# Reading an antibody interface on a DUF2493 protein

The surface this antibody Fv covers on its target, a DUF2493 domain-containing protein, is mostly helical, with a few loop residues alongside. It mixes aromatic and aliphatic side chains with polar and charged ones. Nothing here is measured in a lab: every structure and every outcome is a computed prediction.

Target sequence: MKVLVTGGRNYKNYAEVCRTLGQLYNQYGITLLIHGGADGADKLCDMWAKGVGVHTCRVDALWHHYDLAAGFKRNSVMLLLQPDLVVAFPGGSGTASMVQLAEKANLPIEKVL

Starting design: VH: EVQLVESGGGLVQPGGSLRLSCAASGFPGDDGLVHWVRQAPGKGLEWVGLIFPDEGIKIYDPKFQDRATISADNSKNTAYLQMNSLRAEDTAVYYCARNNRNYVRYWGQGTLVTVSS VL: DIQMTQSPSSLSASVGDRVTITCRASRDKRRLKNWYQQKPGKAPKVLIYYSKKLAEGVPSRFSGSGSGTDYTLTISSLQPEDFATYYCLQGYDETVTFGQGTKVEIK

A model of the two together, with the target as the first chain:
Amino acid sequence: MKVLVTGGRNYKNYAEVCRTLGQLYNQYGITLLIHGGADGADKLCDMWAKGVGVHTCRVDALWHHYDLAAGFKRNSVMLLLQPDLVVAFPGGSGTASMVQLAEKANLPIEKVL
Amino acid sequence: EVQLVESGGGLVQPGGSLRLSCAASGFPGDDGLVHWVRQAPGKGLEWVGLIFPDEGIKIYDPKFQDRATISADNSKNTAYLQMNSLRAEDTAVYYCARNNRNYVRYWGQGTLVTVSS
Amino acid sequence: DIQMTQSPSSLSASVGDRVTITCRASRDKRRLKNWYQQKPGKAPKVLIYYSKKLAEGVPSRFSGSGSGTDYTLTISSLQPEDFATYYCLQGYDETVTFGQGTKVEIK
């Protein structure tokens, strides 16, 4: 299962990251963790994946080049990897944008409260 | 000639809704996003949100997240702003604006929304 | 979230004066740093983009400076048509914020 994660830059609940991703890993397996390379949820999920030996794909946003569109373009590139599931941790406008893209692509979304 | 024309303003009662239109014409096609900006009488500019019309992706200022909806109809080259649960402080001139490659360059003339009983 | 402080909120000046308006942001993550002019009853007009670049058709008496959290608009010699309200704008991630405005009035 390829899992795309998103969430806030200030998200700090590593226990919840481990619970959510750990359950998916144990139930389905995770072959690739895809994230936007931001602070917060992305960093915590990356840390979890490296700790358990799951491969990661980090796609950075080019904020200085694309400005307002950088987050959206980065998120669209992540969808080219054809994730099987999007896991959305609590977040702001960037997380909401990723969820909108996933909904448009008819991808399953697990929203973490 | 590049034009943005807002419409749908007028008098609305408190608790009501507004639905504004922003019709675009003459655009080259290298700009992909539309802003909504408002200005209360005698006050400054306030950003409401934006849409990427081709992708349908919407971003809002958190102040408006719960009661604003931005949408687009690409067949009509038109973007929309819907706001619900209107209050007196929502009285403003509402502008649509569009980027060129580098900055928000094109602005409509604005449409006035008055929220009054 | 980004916090924007524009100063001064108003000023009085004479034709020919040098005018400086400052915008301070709580964070600097972006090149999107613009200045707008607005006259009563009109839509805003862009003057400066990316902190320093003149928009098309803008007179050279307008200039921008700064690249961090503080950036400025300067009018080297104020003209009668420059009495207006000026707004800064900065982006943060996918969102933008306007400064509260600076009204430039005749002294």

Residues are numbered sequentially along each chain, not by an antibody numbering scheme. Each variant is built on the running best and compared with it.

## CDR-L3 and CDR-H2

We begin with light-chain D93F in CDR-L3. The aspartate forms a salt bridge with target R9 and rests against R9 and W63. Following this swap, the complex shows impaired predicted binding.

The variant has no reliable modelled pose, so there are no new contacts to read. Phenylalanine might seem a good neighbour for a tryptophan, but it cannot pair with the arginine's charge, and that loss is a plausible cause.

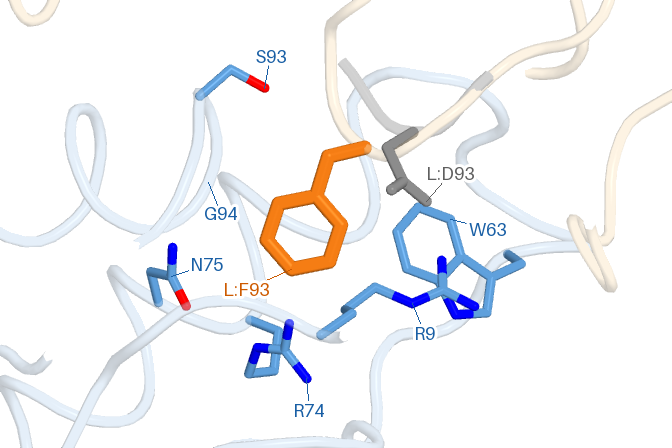
Light-chain D93F near target R9, W63 and S93, with the old side chain gray, the new one orange and target residues blue. Only one of the repeated predictions is pictured each time, with dashes for its possible hydrogen bonds; a bond that most other predictions lack is treated as absent in the text.

Next, heavy-chain F52N and G56D arrive together in CDR-H2. F52 lies against target A69 and F72, while G56 only grazes target Q100. The predicted effect on binding is positive, and this variant becomes the running best.

N52 keeps the contact with target F72, and D56 lightly touches target Q100 and K104. Heavy-chain L33 and L50 now also meet F72, while heavy-chain E55 leaves it and hydrogen-bonds to target S76. Removing a bulky ring may let F72 settle among the leucines, and an acid suits the nearby lysine, but neither swap is tested alone.

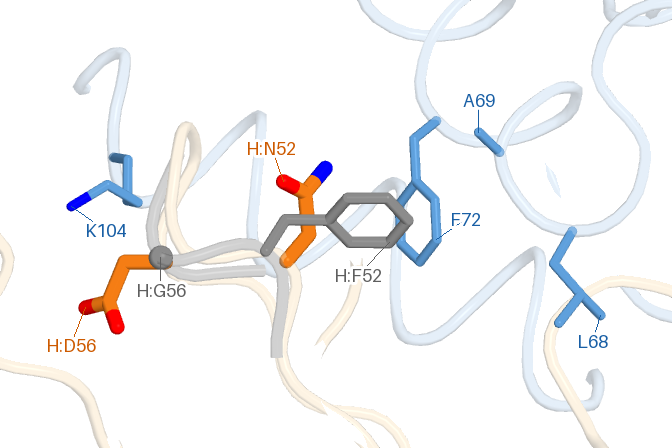
Heavy-chain F52N and G56D, with target L68, A69, F72 and K104.

Light-chain E94D shortens a CDR-L3 side chain by one methylene. The glutamate leans on target F72 and hydrogen-bonds to target S93 and the backbone of target G94. Under this variant, the interaction is predicted to be strongly disfavoured.

No dependable pose emerges. The charge is unchanged, so reach is the likely issue: hydrogen bonds tolerate little error in distance.

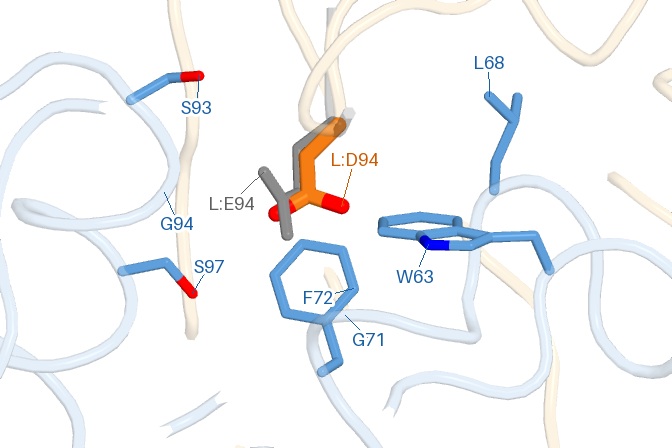
Light-chain E94D, with target F72, S93 and G94 among the residues drawn.

## Around target D67, L68 and F72

Heavy-chain N99I alters a CDR-H3 asparagine that only brushes target L68. Following the swap, modelled binding is severely impaired.

The complex cannot be placed with confidence, and so faint a contact does not explain why. The asparagine may help shape its own loop in a way that a branched, nonpolar residue cannot.

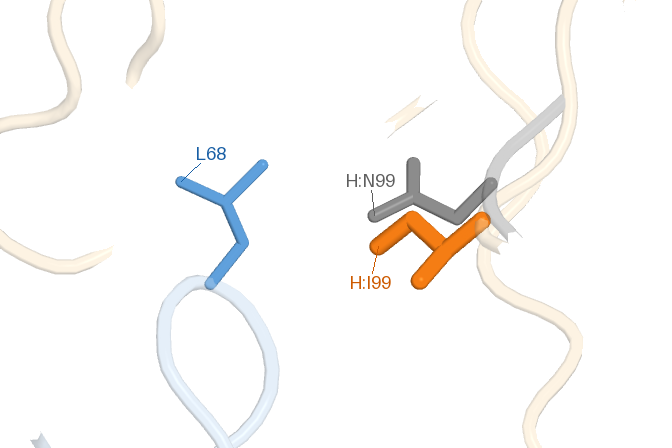
Heavy-chain N99I beside target L68.

The next variant combines heavy-chain I59V with light-chain L32W. I59 sits against target F72, S93 and S97, whereas L32, in CDR-L1, has no consistent target contact in the running best. The computed effect on binding is strongly negative.

The pose is too uncertain to inspect. Valine could leave a gap beside target F72, or tryptophan could crowd the interface, and the pairing prevents us from separating these possibilities.

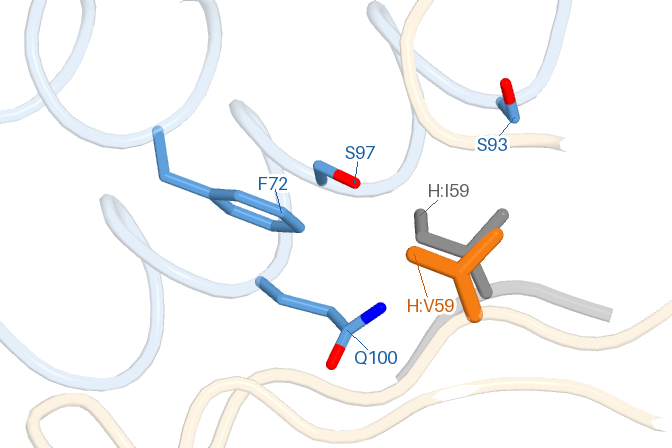
Heavy-chain I59V, with target F72, S93, S97 and Q100.

Light-chain G91T adds a side chain in CDR-L3, where glycine makes only glancing contact with target L68. Under this variant, the interaction is predicted to be favoured, and T91 is carried into the running best.

The threonine hydrogen-bonds to target D67 and fits against D67 and L68. Its hydroxyl suits an acid and its methyl suits a leucine, which probably explains the gain. Light-chain R30 also comes near the like-charged target R9, evidently without cancelling the benefit. Because this is a single swap, the credit is clear.

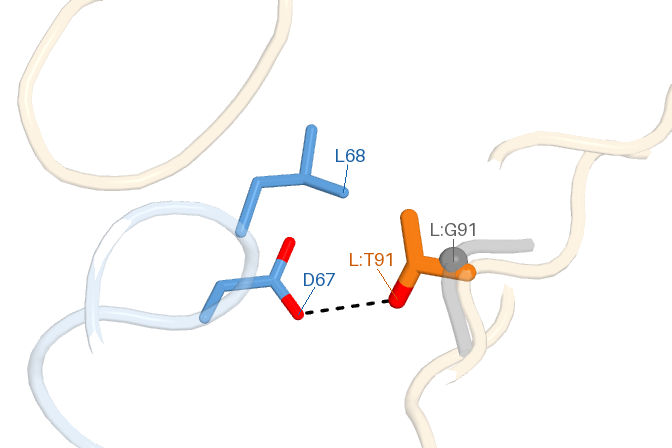
Light-chain G91T beside target D67 and L68.

## Target S93, G94 and the helices nearby

Light-chain E94D is now tried with T91 in place. The glutamate lies against target F72 and S93 and hydrogen-bonds to S93 and the G94 backbone. Following the swap, the complex shows greatly impaired predicted binding.

Again there is no trustworthy pose. The added grip on target D67 apparently cannot make up for a shorter acid here.

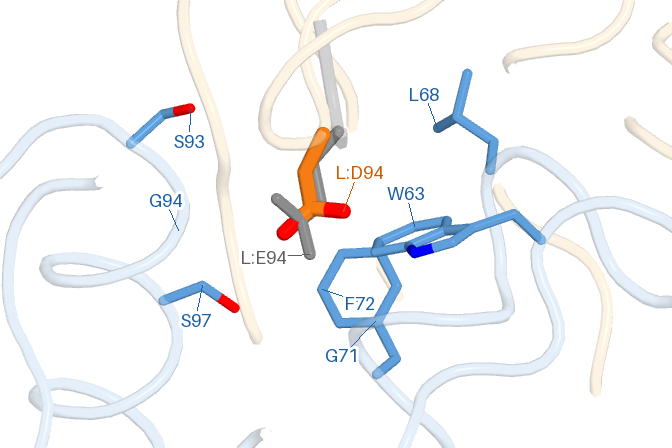
Light-chain E94D, shown with target F72, S93, G94 and their neighbours.

Heavy-chain N102F is then paired with light-chain E94D. N102, in CDR-H3, just skims target D67, and E94 has the same contacts with target F72, S93 and G94. The predicted effect on binding is strongly negative.

The model settles on no clear arrangement. Since E94D alone produces a large drop, this variant says little about the phenylalanine, except that it offers no rescue.

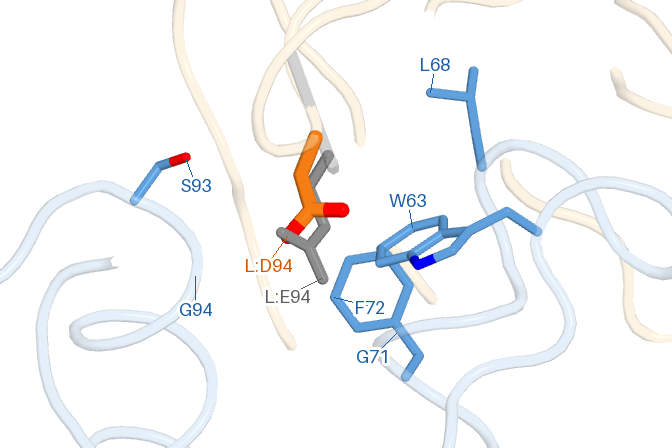
Light-chain E94D, with target L68, F72, S93 and G94 among the residues drawn.

Back in CDR-H2, heavy-chain D54Y comes with heavy-chain I57E. D54 makes no lasting contact with the target, while I57 nestles among target F72, S97, Q100 and L101. Under this variant, the modelled interaction is heavily disfavoured.

No convincing pose is found. Placing a charge against phenylalanine and leucine is the more obvious suspect, since a carboxylate pays dearly for shedding water. The tyrosine may contribute too.

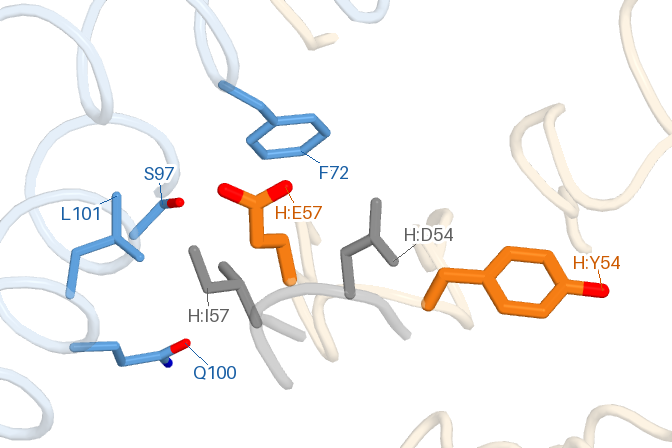
Heavy-chain I57E and D54Y, with target F72, S97, Q100 and L101.

Heavy-chain E55L and light-chain L32H change separate parts of the interface. E55 hydrogen-bonds to target S76 and rests on target L101, while L32 now faintly touches target D67. Following these swaps, the complex shows improved predicted binding, and both join the running best.

L55 gives up the hydrogen bond and sits loosely near target F72, S76, L101 and K104. H32 hydrogen-bonds to the backbone of target W63 and H64 and lies against H64 and D67. Light-chain R30 also loses its close approach to target R9. Histidine's compact polar ring seems well matched to exposed backbone, and leucine may suit a partly greasy patch, but their shares of the gain are unknown.

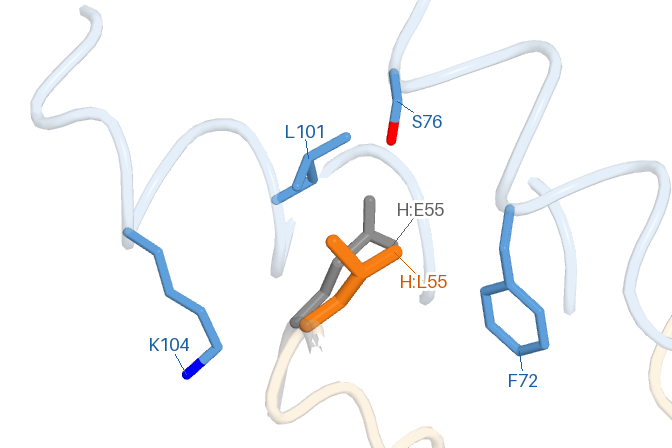
Heavy-chain E55L, with target F72, S76, L101 and K104.

## CDR-H3 and CDR-L3

Heavy-chain N102F appears next with light-chain D93E. N102 grazes target D67, and D93 forms its salt bridge with target R9 while resting on target W63. The computed effect on binding is negative.

F102 still only grazes D67. E93 keeps the salt bridge, lies against R9 and W63, and adds hydrogen bonds to target S93 and the G94 backbone. Heavy-chain L55 also settles onto target F72. These contacts do not explain the decline, and either swap could be responsible. A richer set of contacts need not mean a better design.

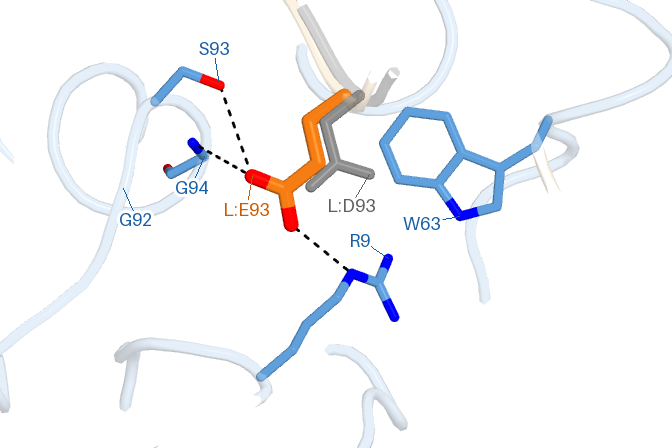
Light-chain D93E, with target R9, W63, G92, S93 and G94.

Heavy-chain R101K exchanges one basic residue for another in CDR-H3, where the arginine lightly touches target H65 and Y66. Under this variant, the predicted interaction is essentially unaffected, and the running best keeps R101.

Lysine makes the same faint contacts. This peripheral position probably has no particular need for arginine's guanidinium group.

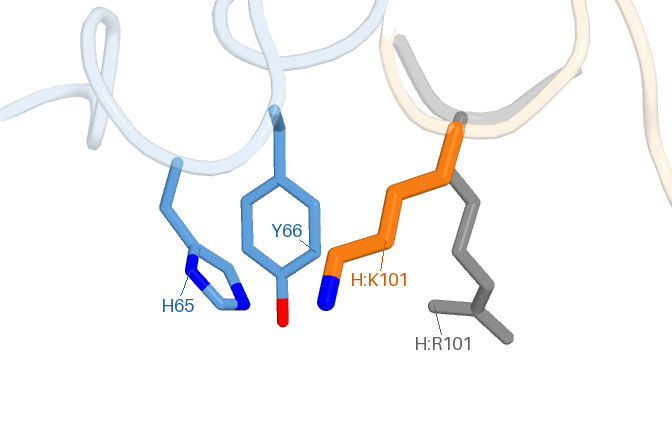
Heavy-chain R101K beside target H65 and Y66.

Light-chain E94D is tried on the design that now carries light-chain H32 and heavy-chain L55. The glutamate still contacts target F72 and S93 and hydrogen-bonds to S93 and the G94 backbone. Following the swap, modelled binding is sharply impaired.

This time there is a pose to examine. D94 keeps the F72 contact and the hydrogen bond to target S93, but loses its close fit against S93 and its bond to the G94 backbone. Heavy-chain I59 also loses target F72. This supports the inference that aspartate is too short to serve the whole site.

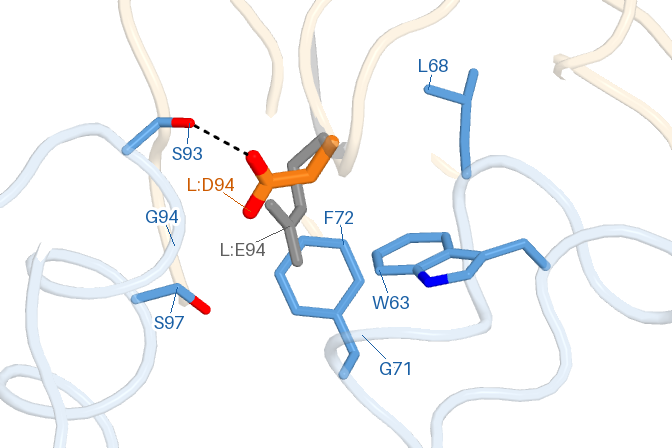
Light-chain E94D among target residues including F72, S93, G94 and S97.

Light-chain Y92Q and D93W change adjacent CDR-L3 positions. Y92 only brushes target R9, while D93 pairs with its charge and touches target W63. The predicted effect on binding is strongly negative.

Q92 has no stable target contact. W93 lies against R9 and W63 but cannot form the salt bridge, and light-chain E94 loses its hold on target S93 and G94. The swaps are not separated, but as with D93F, an aromatic ring seems a poor substitute for the acid, and here the disruption spreads to a neighbour.

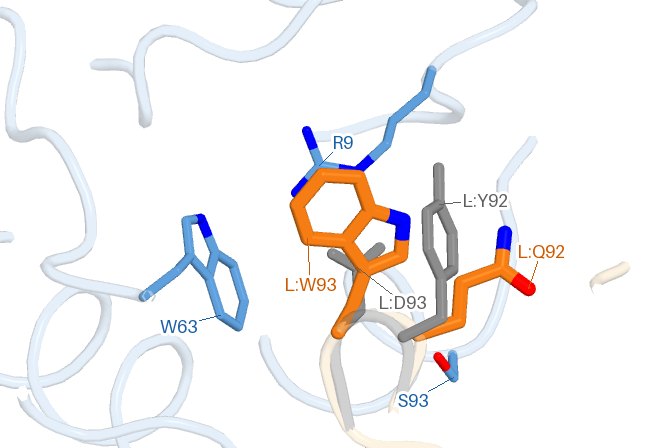
Light-chain D93W and Y92Q, with target R9, W63 and S93.

Light-chain D93E and E94D make the neighbouring acids trade places. D93 starts out against target R9 and W63, and E94 against target F72, S93 and G94. Under this variant, the interaction is predicted to be greatly disfavoured.

E93 retains the salt bridge and contacts R9 and W63. D94 keeps F72 and the hydrogen bond to target S93, but again misses the G94 backbone. E94D alone could account for the drop. The loop's net charge is unchanged, so where each carboxylate sits appears to be what matters.

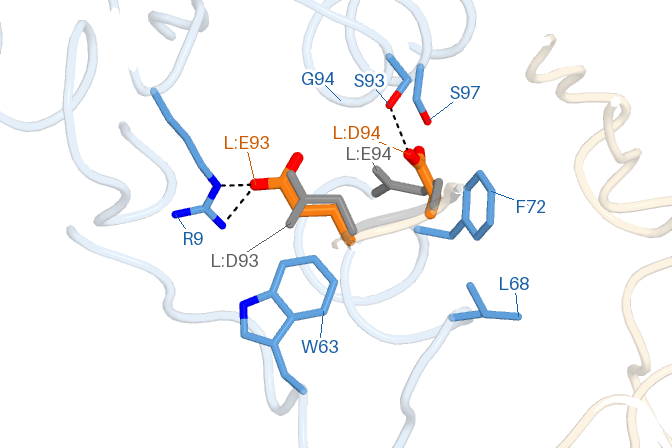
Light-chain E94D and D93E, with target R9, W63, F72, S93 and G94 among the residues drawn.

## The whole interface

The best design overall carries heavy-chain F52N, E55L and G56D with light-chain L32H and G91T. Its predicted binding is far better than that of the starting design, and its interface is modelled with confidence.

Final design: VH: EVQLVESGGGLVQPGGSLRLSCAASGFPGDDGLVHWVRQAPGKGLEWVGLINPDLDIKIYDPKFQDRATISADNSKNTAYLQMNSLRAEDTAVYYCARNNRNYVRYWGQGTLVTVSS VL: DIQMTQSPSSLSASVGDRVTITCRASRDKRRHKNWYQQKPGKAPKVLIYYSKKLAEGVPSRFSGSGSGTDYTLTISSLQPEDFATYYCLQTYDETVTFGQGTKVEIK

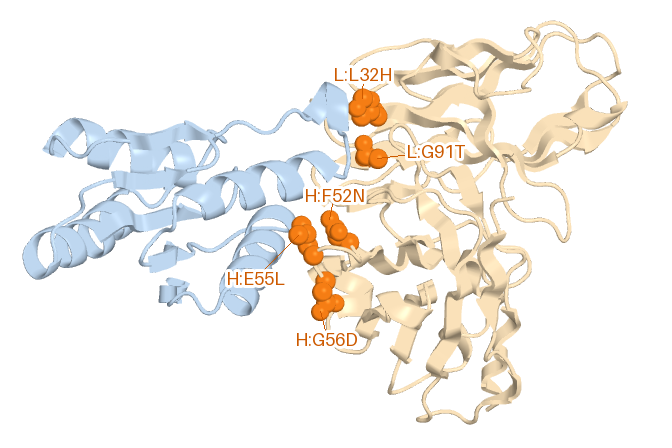
The whole final complex, with the target pale blue, the binder pale orange and side chains that differ from the start as orange spheres.

The predictions favour a largely nonpolar surround for target F72, supplied by heavy-chain L33, L50, I57 and I59, with the compact N52 alongside. At the rim they favour acids facing basic target residues: heavy-chain D31 with K73, heavy-chain D56 with K104, and light-chain D93 with R9. Around target W63, H64, D67 and L68, they favour modestly sized residues that both fit closely and hydrogen-bond, namely light-chain T91 and H32. The clearest preference is for glutamate at light-chain 94, long enough to reach target S93 and the G94 backbone.

The changes to avoid, by the same predictions, are shortening light-chain E94, replacing light-chain D93 with an aromatic residue, and putting isoleucine at heavy-chain 99. On evidence from paired swaps only, be wary also of a charge at heavy-chain 57, a smaller residue at heavy-chain 59, and large rings at light-chain 32 or heavy-chain 54 and 102.